Residue replacements in a nanobody designed against chloroplast 30S ribosomal protein 3

The target was the chloroplastic 30S ribosomal protein 3 of Mesangiospermae.

Target sequence: MLVLKFIWMEKNIGIALDQLVPGHGSIPLSPYYFWPRKDAWEELRAKLEEKEWISQKQMIILLNQATDIINLWQQGGGSLSA

Starting nanobody, numbered sequentially rather than by an antibody scheme: DVQLVESGGGLVQAGGSLRLSCAASGFTVSSSIMYWGRQAPGKGREWVSGIFPAGDATAYASSVKGRFTISRDNAKNTLYLQMNNLKPEDTALYYCAKLEIIDGDGVIYITNTYWGQGTQVTVSS

Folding the sequences together gives this model.
């Protein structure tokens, strides 16, 4: 199962792609990309396109989740305990 | 089973007010990251306002800040959006959303996003 993980910081949000293996933890599929220091959304998009086995539908779902999380982080002030 | 049912939409004149409700079942609103979005005809989805678990942390899009207020009633397991000074450009289908997350060692995973069917808000000039 493909999932996004993130690190919620005051001035940046880090976003990375993992594969969850039920009962066995996670396998990293990307490094962390940091918003707004860099365009983490575009970096994630490019990483998803590199992986030919990821469907277009799945890529759209993940990128929409990334957009929503960046908005929540940015407008919420970036100080949530996570 | 996670369910989100929005209500409270309708037709209102510019300058008016509406309060939207999102009745939640299958999870606890007070422990969830939740938000309101909207979609106007011919436009993409727009994030409107969010509320975080624990504490009073809320967030608003710049286009609604000062006019809209997100809140929740934990006893009723219900999310609200109070919309004041409504404008014709606020016309849209409004929906609530819930993020399903797993928190481990300061890292948060999004495992799913749940959406309601939405409630229509129409603001006439």
């Amino acid at each position: 199962m493909l999932v996004l993980k993130f690190i919620w910081m005051e001035k940046n949000i880090g976003i990375a792609l993992d594969q969850l293996v039920p009962g066995h933890g996670s396998i990293p599929l990307s490094p962390y990309y940091f918003w707004p220091r860099k365009d983490a959304w575009e970096e994630l998009r490019a990483k998803l396109e590199e992986k030919e086995w990821i469907s277009q539908k799945q890529m759209i779902i993940l990128l929409n989740q990334a957009t929503d999380i960046i908005n929540l982080w940015q407008q919420g002030g970036g100080s949530l305990s996570a | 089973d996670v369910q989100l049912v929005e209500s409270g939409g309708g037709l209102v004149q510019a300058g008016g007010s509406l309060r939207l409700s999102c009745a939640a079942s299958g999870f606890t609103v007070s422990s969830s990251i939740m938000y309101w979005g909207r979609q106007a005809p011919g436009k993409g989805r727009e994030w409107v306002s969010g509320i975080f678990p624990a504490g009073d942390a809320t967030a608003y899009a710049s286009s609604v800040k000062g006019r809209f207020t997100i809140s929740r009633d934990n006893a009723k397991n219900t999310l609200y959006l109070q919309m004041n000074n409504l404008k014709p450009e606020d016309t849209a289908l409004y929906y609530c959303a819930k993020l399903e997350i797993i928190d481990g060692d300061g890292v948060i995973y999004i495992t799913n996003t749940y959406w309601g069917q939405g409630t229509q808000v129409t603001v006439s000039s």

Nothing was measured in the laboratory, and all structures and effects on binding were computed.

The first trial applied F52Y/A57I/T58H to the binder's CDR2. F52 had rested against target W8, L72 and L80, T58 had grazed Q75 and G76, and A57 had no stable contact. The variant underperformed in silico, and the starting design remained the parent sequence. No reliable bound structure was obtained, so the loss could not be traced to any one replacement.

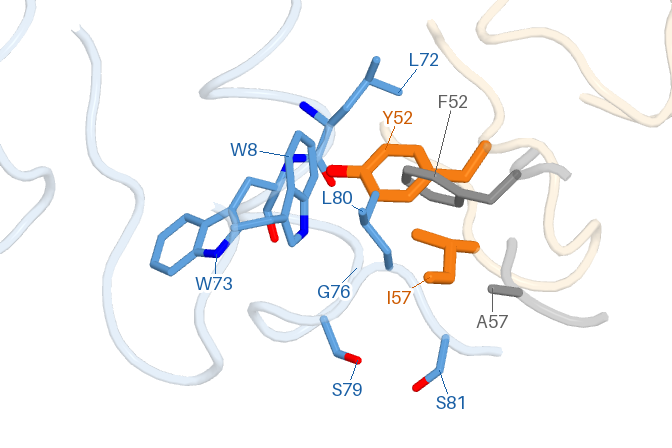
F52Y and A57I near target W8, L72, G76 and L80, with old side chains in gray, new ones in orange and target residues in blue. Here and below, any dashes link polar atoms that lie close in one sampled model; only those that persist from model to model count as bonds in the text.

Trial 2 made I110G in CDR3. The isoleucine had contacted target F6, Q65 and I69, while its backbone hydrogen-bonded to that of target L4. Computed binding went down, and the binder could not be placed with confidence. Glycine probably left a hydrophobic gap between the target's strand and helix and loosened the backbone pairing.

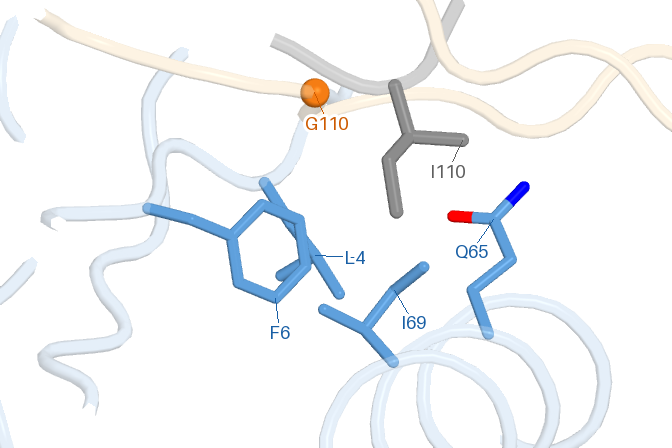
I110G with target L4, F6, Q65 and I69.

In trial 3, I33V/F52E altered CDR1 and CDR2 residues that both touched target L72, with F52 also reaching W8 and L80. The pair was predicted to bind more weakly. No dependable complex emerged to explain this, although a carboxylate may have been poorly suited to such nonpolar neighbours, and the shorter valine may also have contributed.

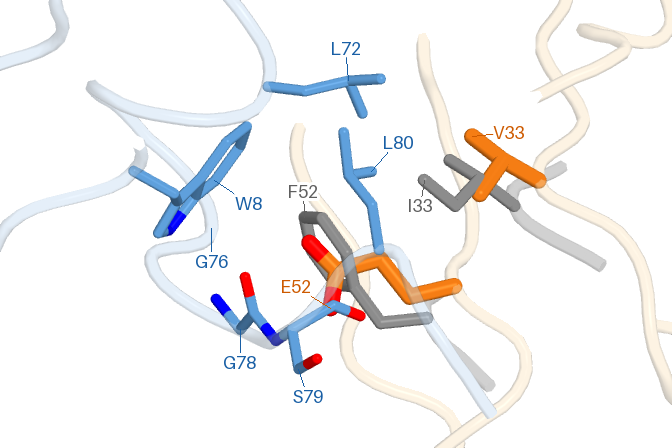
I33V and F52E beside target W8, L72 and L80.

Trial 4 introduced I108Y in CDR3, where isoleucine lay against target F6 and shared a backbone hydrogen bond with it. The variant came out far ahead in the prediction and became the parent sequence. Y108 kept both interactions and also reached target L80, while binder I101 gained contact with F6. The larger ring plausibly bridged the target's strand and C-terminal loop, outweighing the loss of binder Y35's contact with L72 and binder Y109's hydrogen bond to D18.

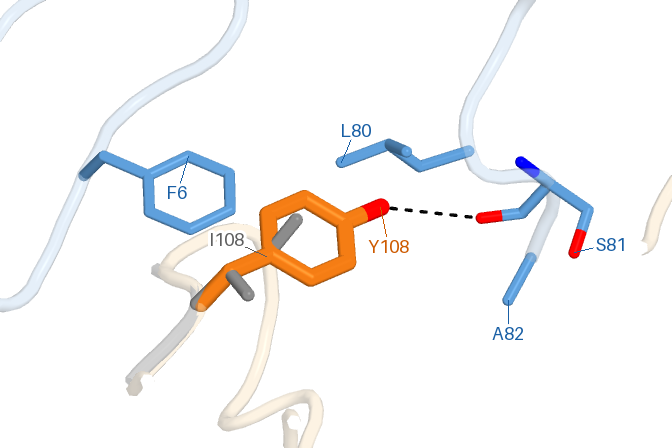
I108Y with target F6, L80, S81 and A82.

Trial 5 tested Y109W at the next CDR3 position, where tyrosine leaned on target K5. Computed binding was essentially unchanged, and the tyrosine was retained. Tryptophan preserved the K5 contact and hydrogen-bonded to target D18, suggesting that either polar aromatic side chain suited this charged strand surface.

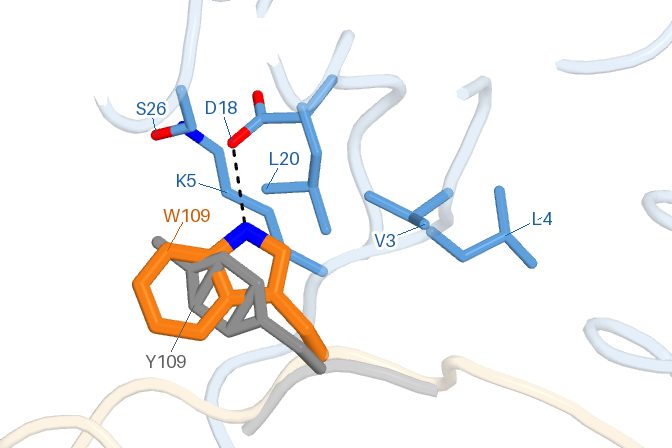
Y109W among target V3, K5, D18 and L20.

Trial 6 combined A57N/T111L. In CDR2, A57 had only brushed target G78, and in CDR3, T111 had no persistent partner. The combination was expected to help and was carried forward. N57 lay at the edge of target G77 and S79, L111 lightly met L20, and binder I33 lost a contact with L80. Asparagine may have suited the exposed backbone of the glycine-rich loop, but these faint contacts did not establish which replacement mattered.

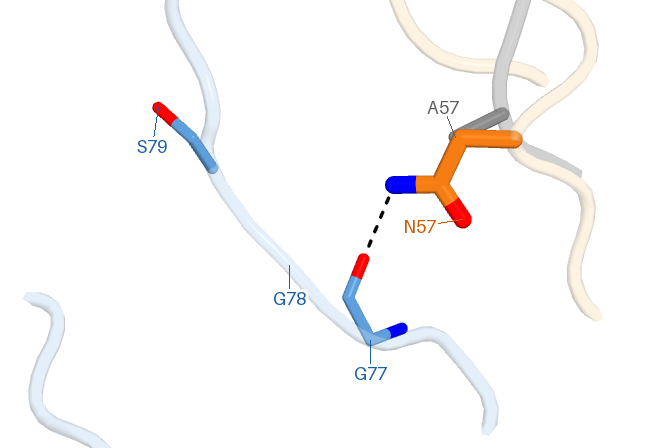
A57N beside target G77, G78 and S79.

Trial 7 made L99V/Y109F in CDR3. L99 had been marginally in reach of target I69 and L72, and in this parent sequence Y109 contacted V3, K5 and D18, hydrogen-bonding to the last. Computed binding fell sharply. V99 made no lasting contact, F109 retained only K5, and binder F52 lost target G76. Removing the hydroxyl that engaged D18 was a plausible cause, though the shortening at position 99 could not be separated from it.

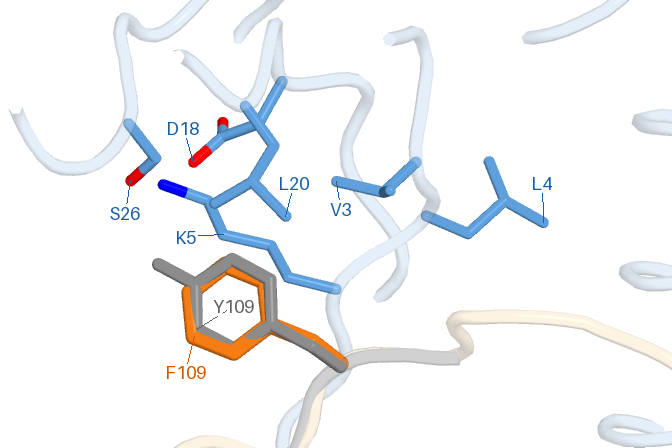
Y109F with target V3, K5 and D18.

In trial 8, I33L changed the branching of a CDR1 side chain that touched target L72. The prediction was level with the parent sequence, which was kept. L33 reached both L72 and L80, binder N57 met target G78, and framework R45 hydrogen-bonded to the backbone of target N64. Either aliphatic isomer apparently fitted, and the added contacts brought no clear advantage.

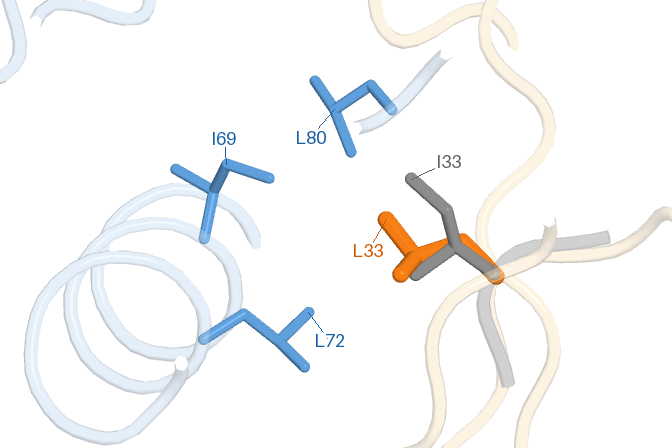
I33L near target I69, L72 and L80.

Trial 9 introduced A54G/D103Y/G104S. A54 in CDR2 had sat against target A82, whereas the two CDR3 residues had no regular contact with the target. This variant outperformed the parent sequence in silico and replaced it. G54 only skimmed A82, and Y103 and S104 remained unengaged, so the contacts did not explain the gain. Altered loop shape or the removal of a negative charge may have played a part.

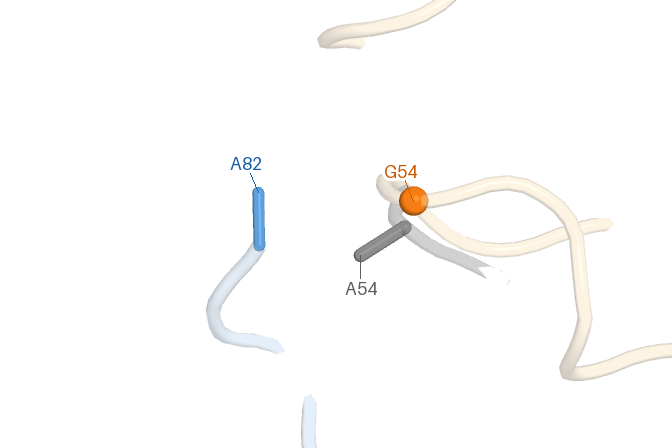
A54G next to target A82.

Trial 10 used F52A to remove the CDR2 ring that contacted target W8, L72, G76 and L80. Predicted binding hardly moved, and the replacement was not adopted. Alanine made only glancing contact with L72, S79 and L80. Binder W47 and A59 gained target D68 and L72, respectively, while binder I110 lost I69. The ring thus appeared dispensable, perhaps because neighbouring residues could settle against the helix in its absence.

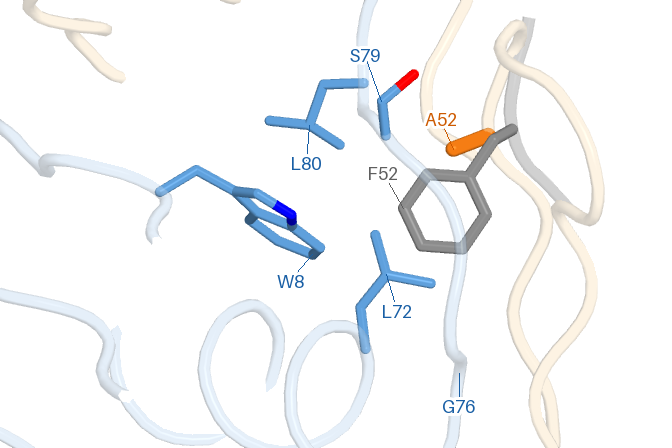
F52A with target W8, L72, G76 and L80.

Trial 11 applied I101V/Y108T to CDR3 residues that both bore on target F6, with Y108 also touching L80. The variant came out far behind in the prediction. V101 scarcely reached F6, although T108 kept the backbone hydrogen bond and contact with F6 and L80. The smaller side chains probably covered this hydrophobic patch less completely, even with much the same partners.

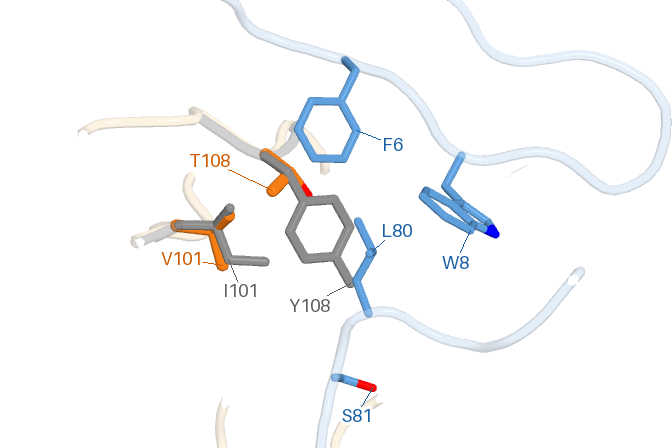
I101V and Y108T beside target F6, W8 and L80.

In trial 12, F52K/Y108I put lysine in place of the ring facing target W8, L72, G76 and L80, and restored isoleucine where tyrosine met F6 and L80. It was predicted to bind much more weakly. K52 retained L72 and L80 and hydrogen-bonded to the target G77 backbone. I108 kept its backbone pairing, but its side chain met W8 and L80 rather than F6. Binder I33 and I110 lost target L72 and I69, respectively. Given trial 4, losing the tyrosine probably accounted for much of the decline, and the lysine's share was uncertain.

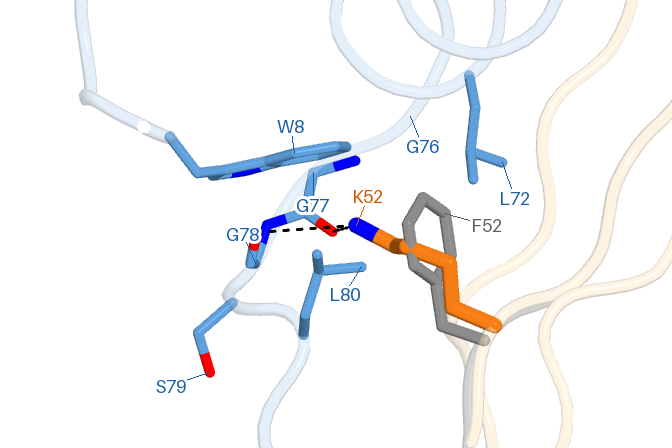
F52K among target W8, L72, G77 and L80.

Trial 13 tested S31D at a CDR1 position with no sustained target contact. The replacement was expected neither to help nor to hurt, and it was set aside. Aspartate likewise stayed clear of the target, presumably leaving its charge in solvent.

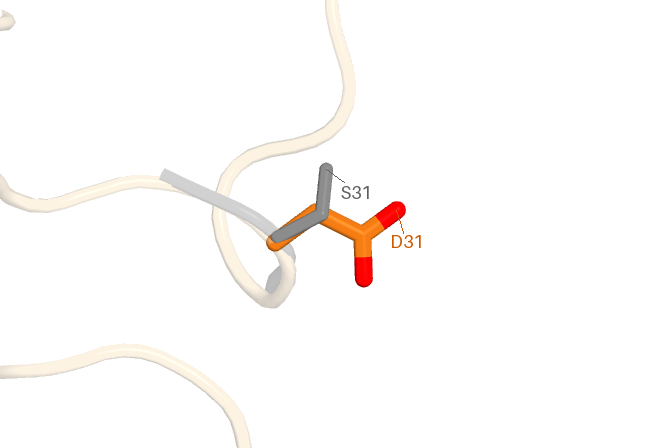
S31D, with no target residue close enough to be drawn.

Trial 14 paired Y35H/T113Q. Y35 in CDR1 had lain against target D68 and hydrogen-bonded to it, and T113 in CDR3 had hydrogen-bonded to Q65. Computed binding stayed about the same, leaving the parent sequence in place. H35 touched D68 without the bond, Q113 contacted Q65 and bonded to D68, and binder W47 also met D68. Polar interactions along the helix seemed to have been redistributed without net benefit.

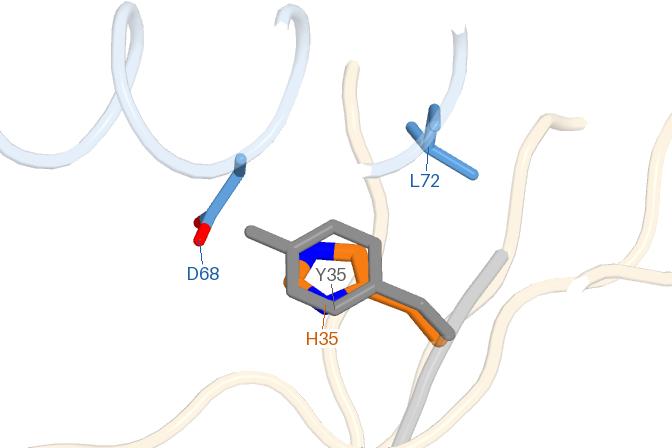
Y35H with target D68 and L72.

Trial 15 made V107I/Y108F/I110V along CDR3. V107 had contacted target K5, Y108 had covered F6 and L80, and I110 had met F6, Q65 and I69. Together the replacements were expected to hurt. Backbone pairing survived and F108 added W8 and I69, but V110 lost Q65, and I107 exchanged K5 for tenuous contacts with F6, I7 and Y32. Binder Y35, L99 and Y103 also gained contacts. Individually conservative changes may therefore have spoiled the fit along the strand in a way that new contacts could not offset.

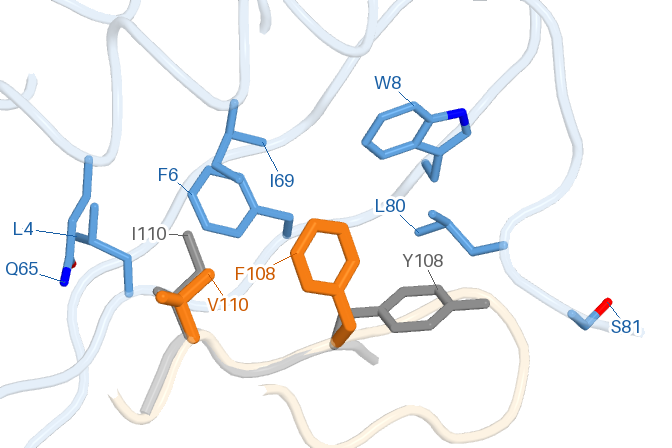
Y108F and I110V near target F6, W8, Q65, I69 and L80.

Trial 16 examined F52Y/N57A in CDR2. F52 had adjoined target W8, L72, G76 and L80, while N57 had loosely bordered G76, G78 and S79. The variant performed comparably in silico and was not retained. Y52 contacted W8, G76, G78 and L80 and hydrogen-bonded to the L72 backbone, whereas A57 lost touch with the target. Either both replacements were neutral or their effects cancelled.

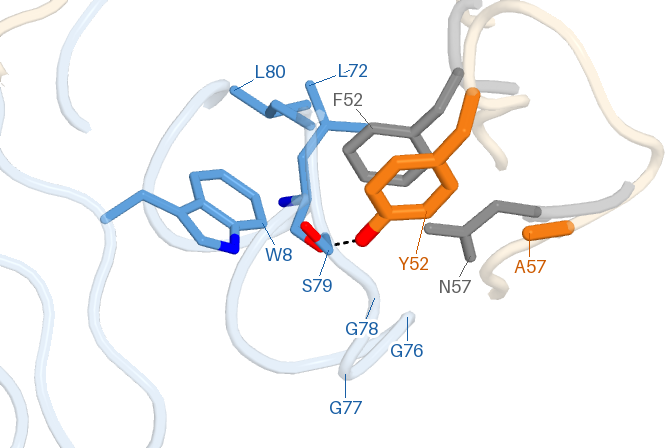
F52Y and N57A with target W8, L72 and the loop from G76 to L80.

In trial 17, F52S placed a small polar residue where phenylalanine met target W8, L72, G76 and L80. The variant was predicted to bind more tightly and became the parent sequence. S52 only grazed L72 and L80, but framework W47 gained contact with target T67 and a hydrogen bond to D68, and binder I33 shifted from L72 to I69. Binder Y35 lost its bond to D68, and binder R45 lost contact with N64. The gain may have come from a reseating of the binder on the helix. Because alanine had been neutral, small size alone did not explain it.

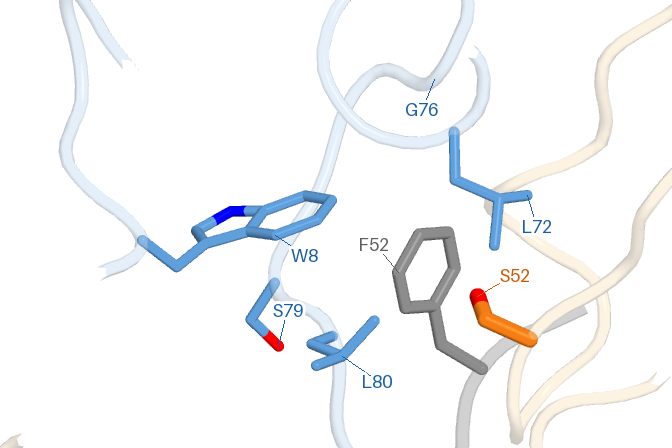
F52S beside target W8, L72, G76 and L80.

Trial 18 introduced I110Y, where the CDR3 isoleucine now nestled against target L4, F6 and Q65. Computed binding went down steeply. Y110 kept the backbone bond to L4, but its side chain lay along Q65, D68 and I69 and hydrogen-bonded to D68. Binder Y35 regained its bond to D68, while W47 and I33 lost the interactions acquired in the preceding trial. The ring was probably too large for the space beside F6 and disturbed the fit on the helix.

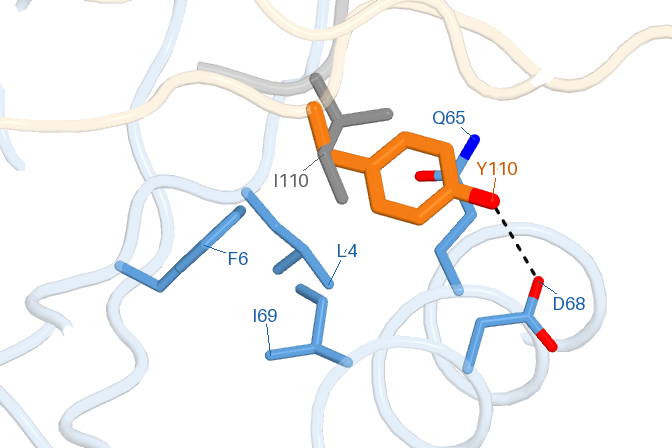
I110Y with target L4, F6, Q65, D68 and I69.

The best design was that of trial 17, which carried F52S/A54G/A57N/D103Y/G104S/I108Y/T111L and came out far ahead of the starting nanobody in the prediction, with a confidently modelled interface.

Final sequence: DVQLVESGGGLVQAGGSLRLSCAASGFTVSSSIMYWGRQAPGKGREWVSGISPGGDNTAYASSVKGRFTISRDNAKNTLYLQMNNLKPEDTALYYCAKLEIIYSDGVYYILNTYWGQGTQVTVSS

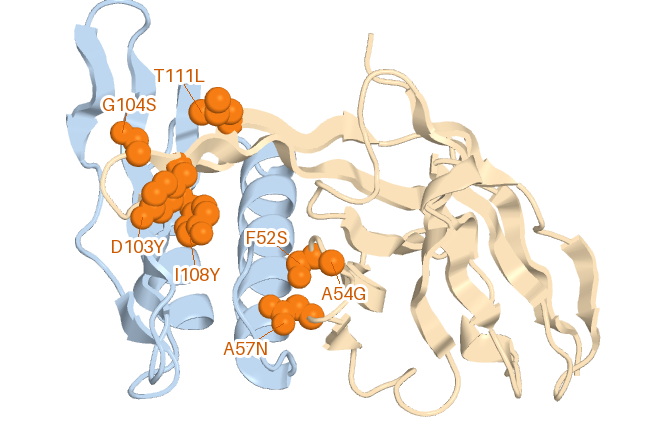
The final complex, with the target in pale blue, the binder in pale orange and side chains that differ from the start as orange spheres.

Overall, the predictions favored a CDR3 that paired its backbone with target F6 and L4 through positions 108 and 110. Tyrosine at 108, spanning target F6 and L80, gave the largest gain attributable to a single replacement, and position 110 preferred the medium-sized, nonpolar isoleucine to glycine or tyrosine. Position 109 accepted tyrosine or tryptophan, aromatic residues able to donate a hydrogen bond near target K5 and D18. The binder's aliphatic L99, I101 and V107 completed this surface.

Against the target helix, the favored design placed aliphatic I33 by I69, Y35 and W47 by D68, and small A59 by N71, L72 and Q75, with T113 hydrogen-bonded to Q65. Serine was preferred at binder position 52, and in the final model the polar N57 hydrogen-bonded to the backbone of target G77, G78 and S79. The predictions disfavored variants that trimmed the CDR3 side chains around target F6 and I69, removed the hydroxyl at 109 or put a charge at 52, although, apart from I110G, those changes were seen only in combination with others.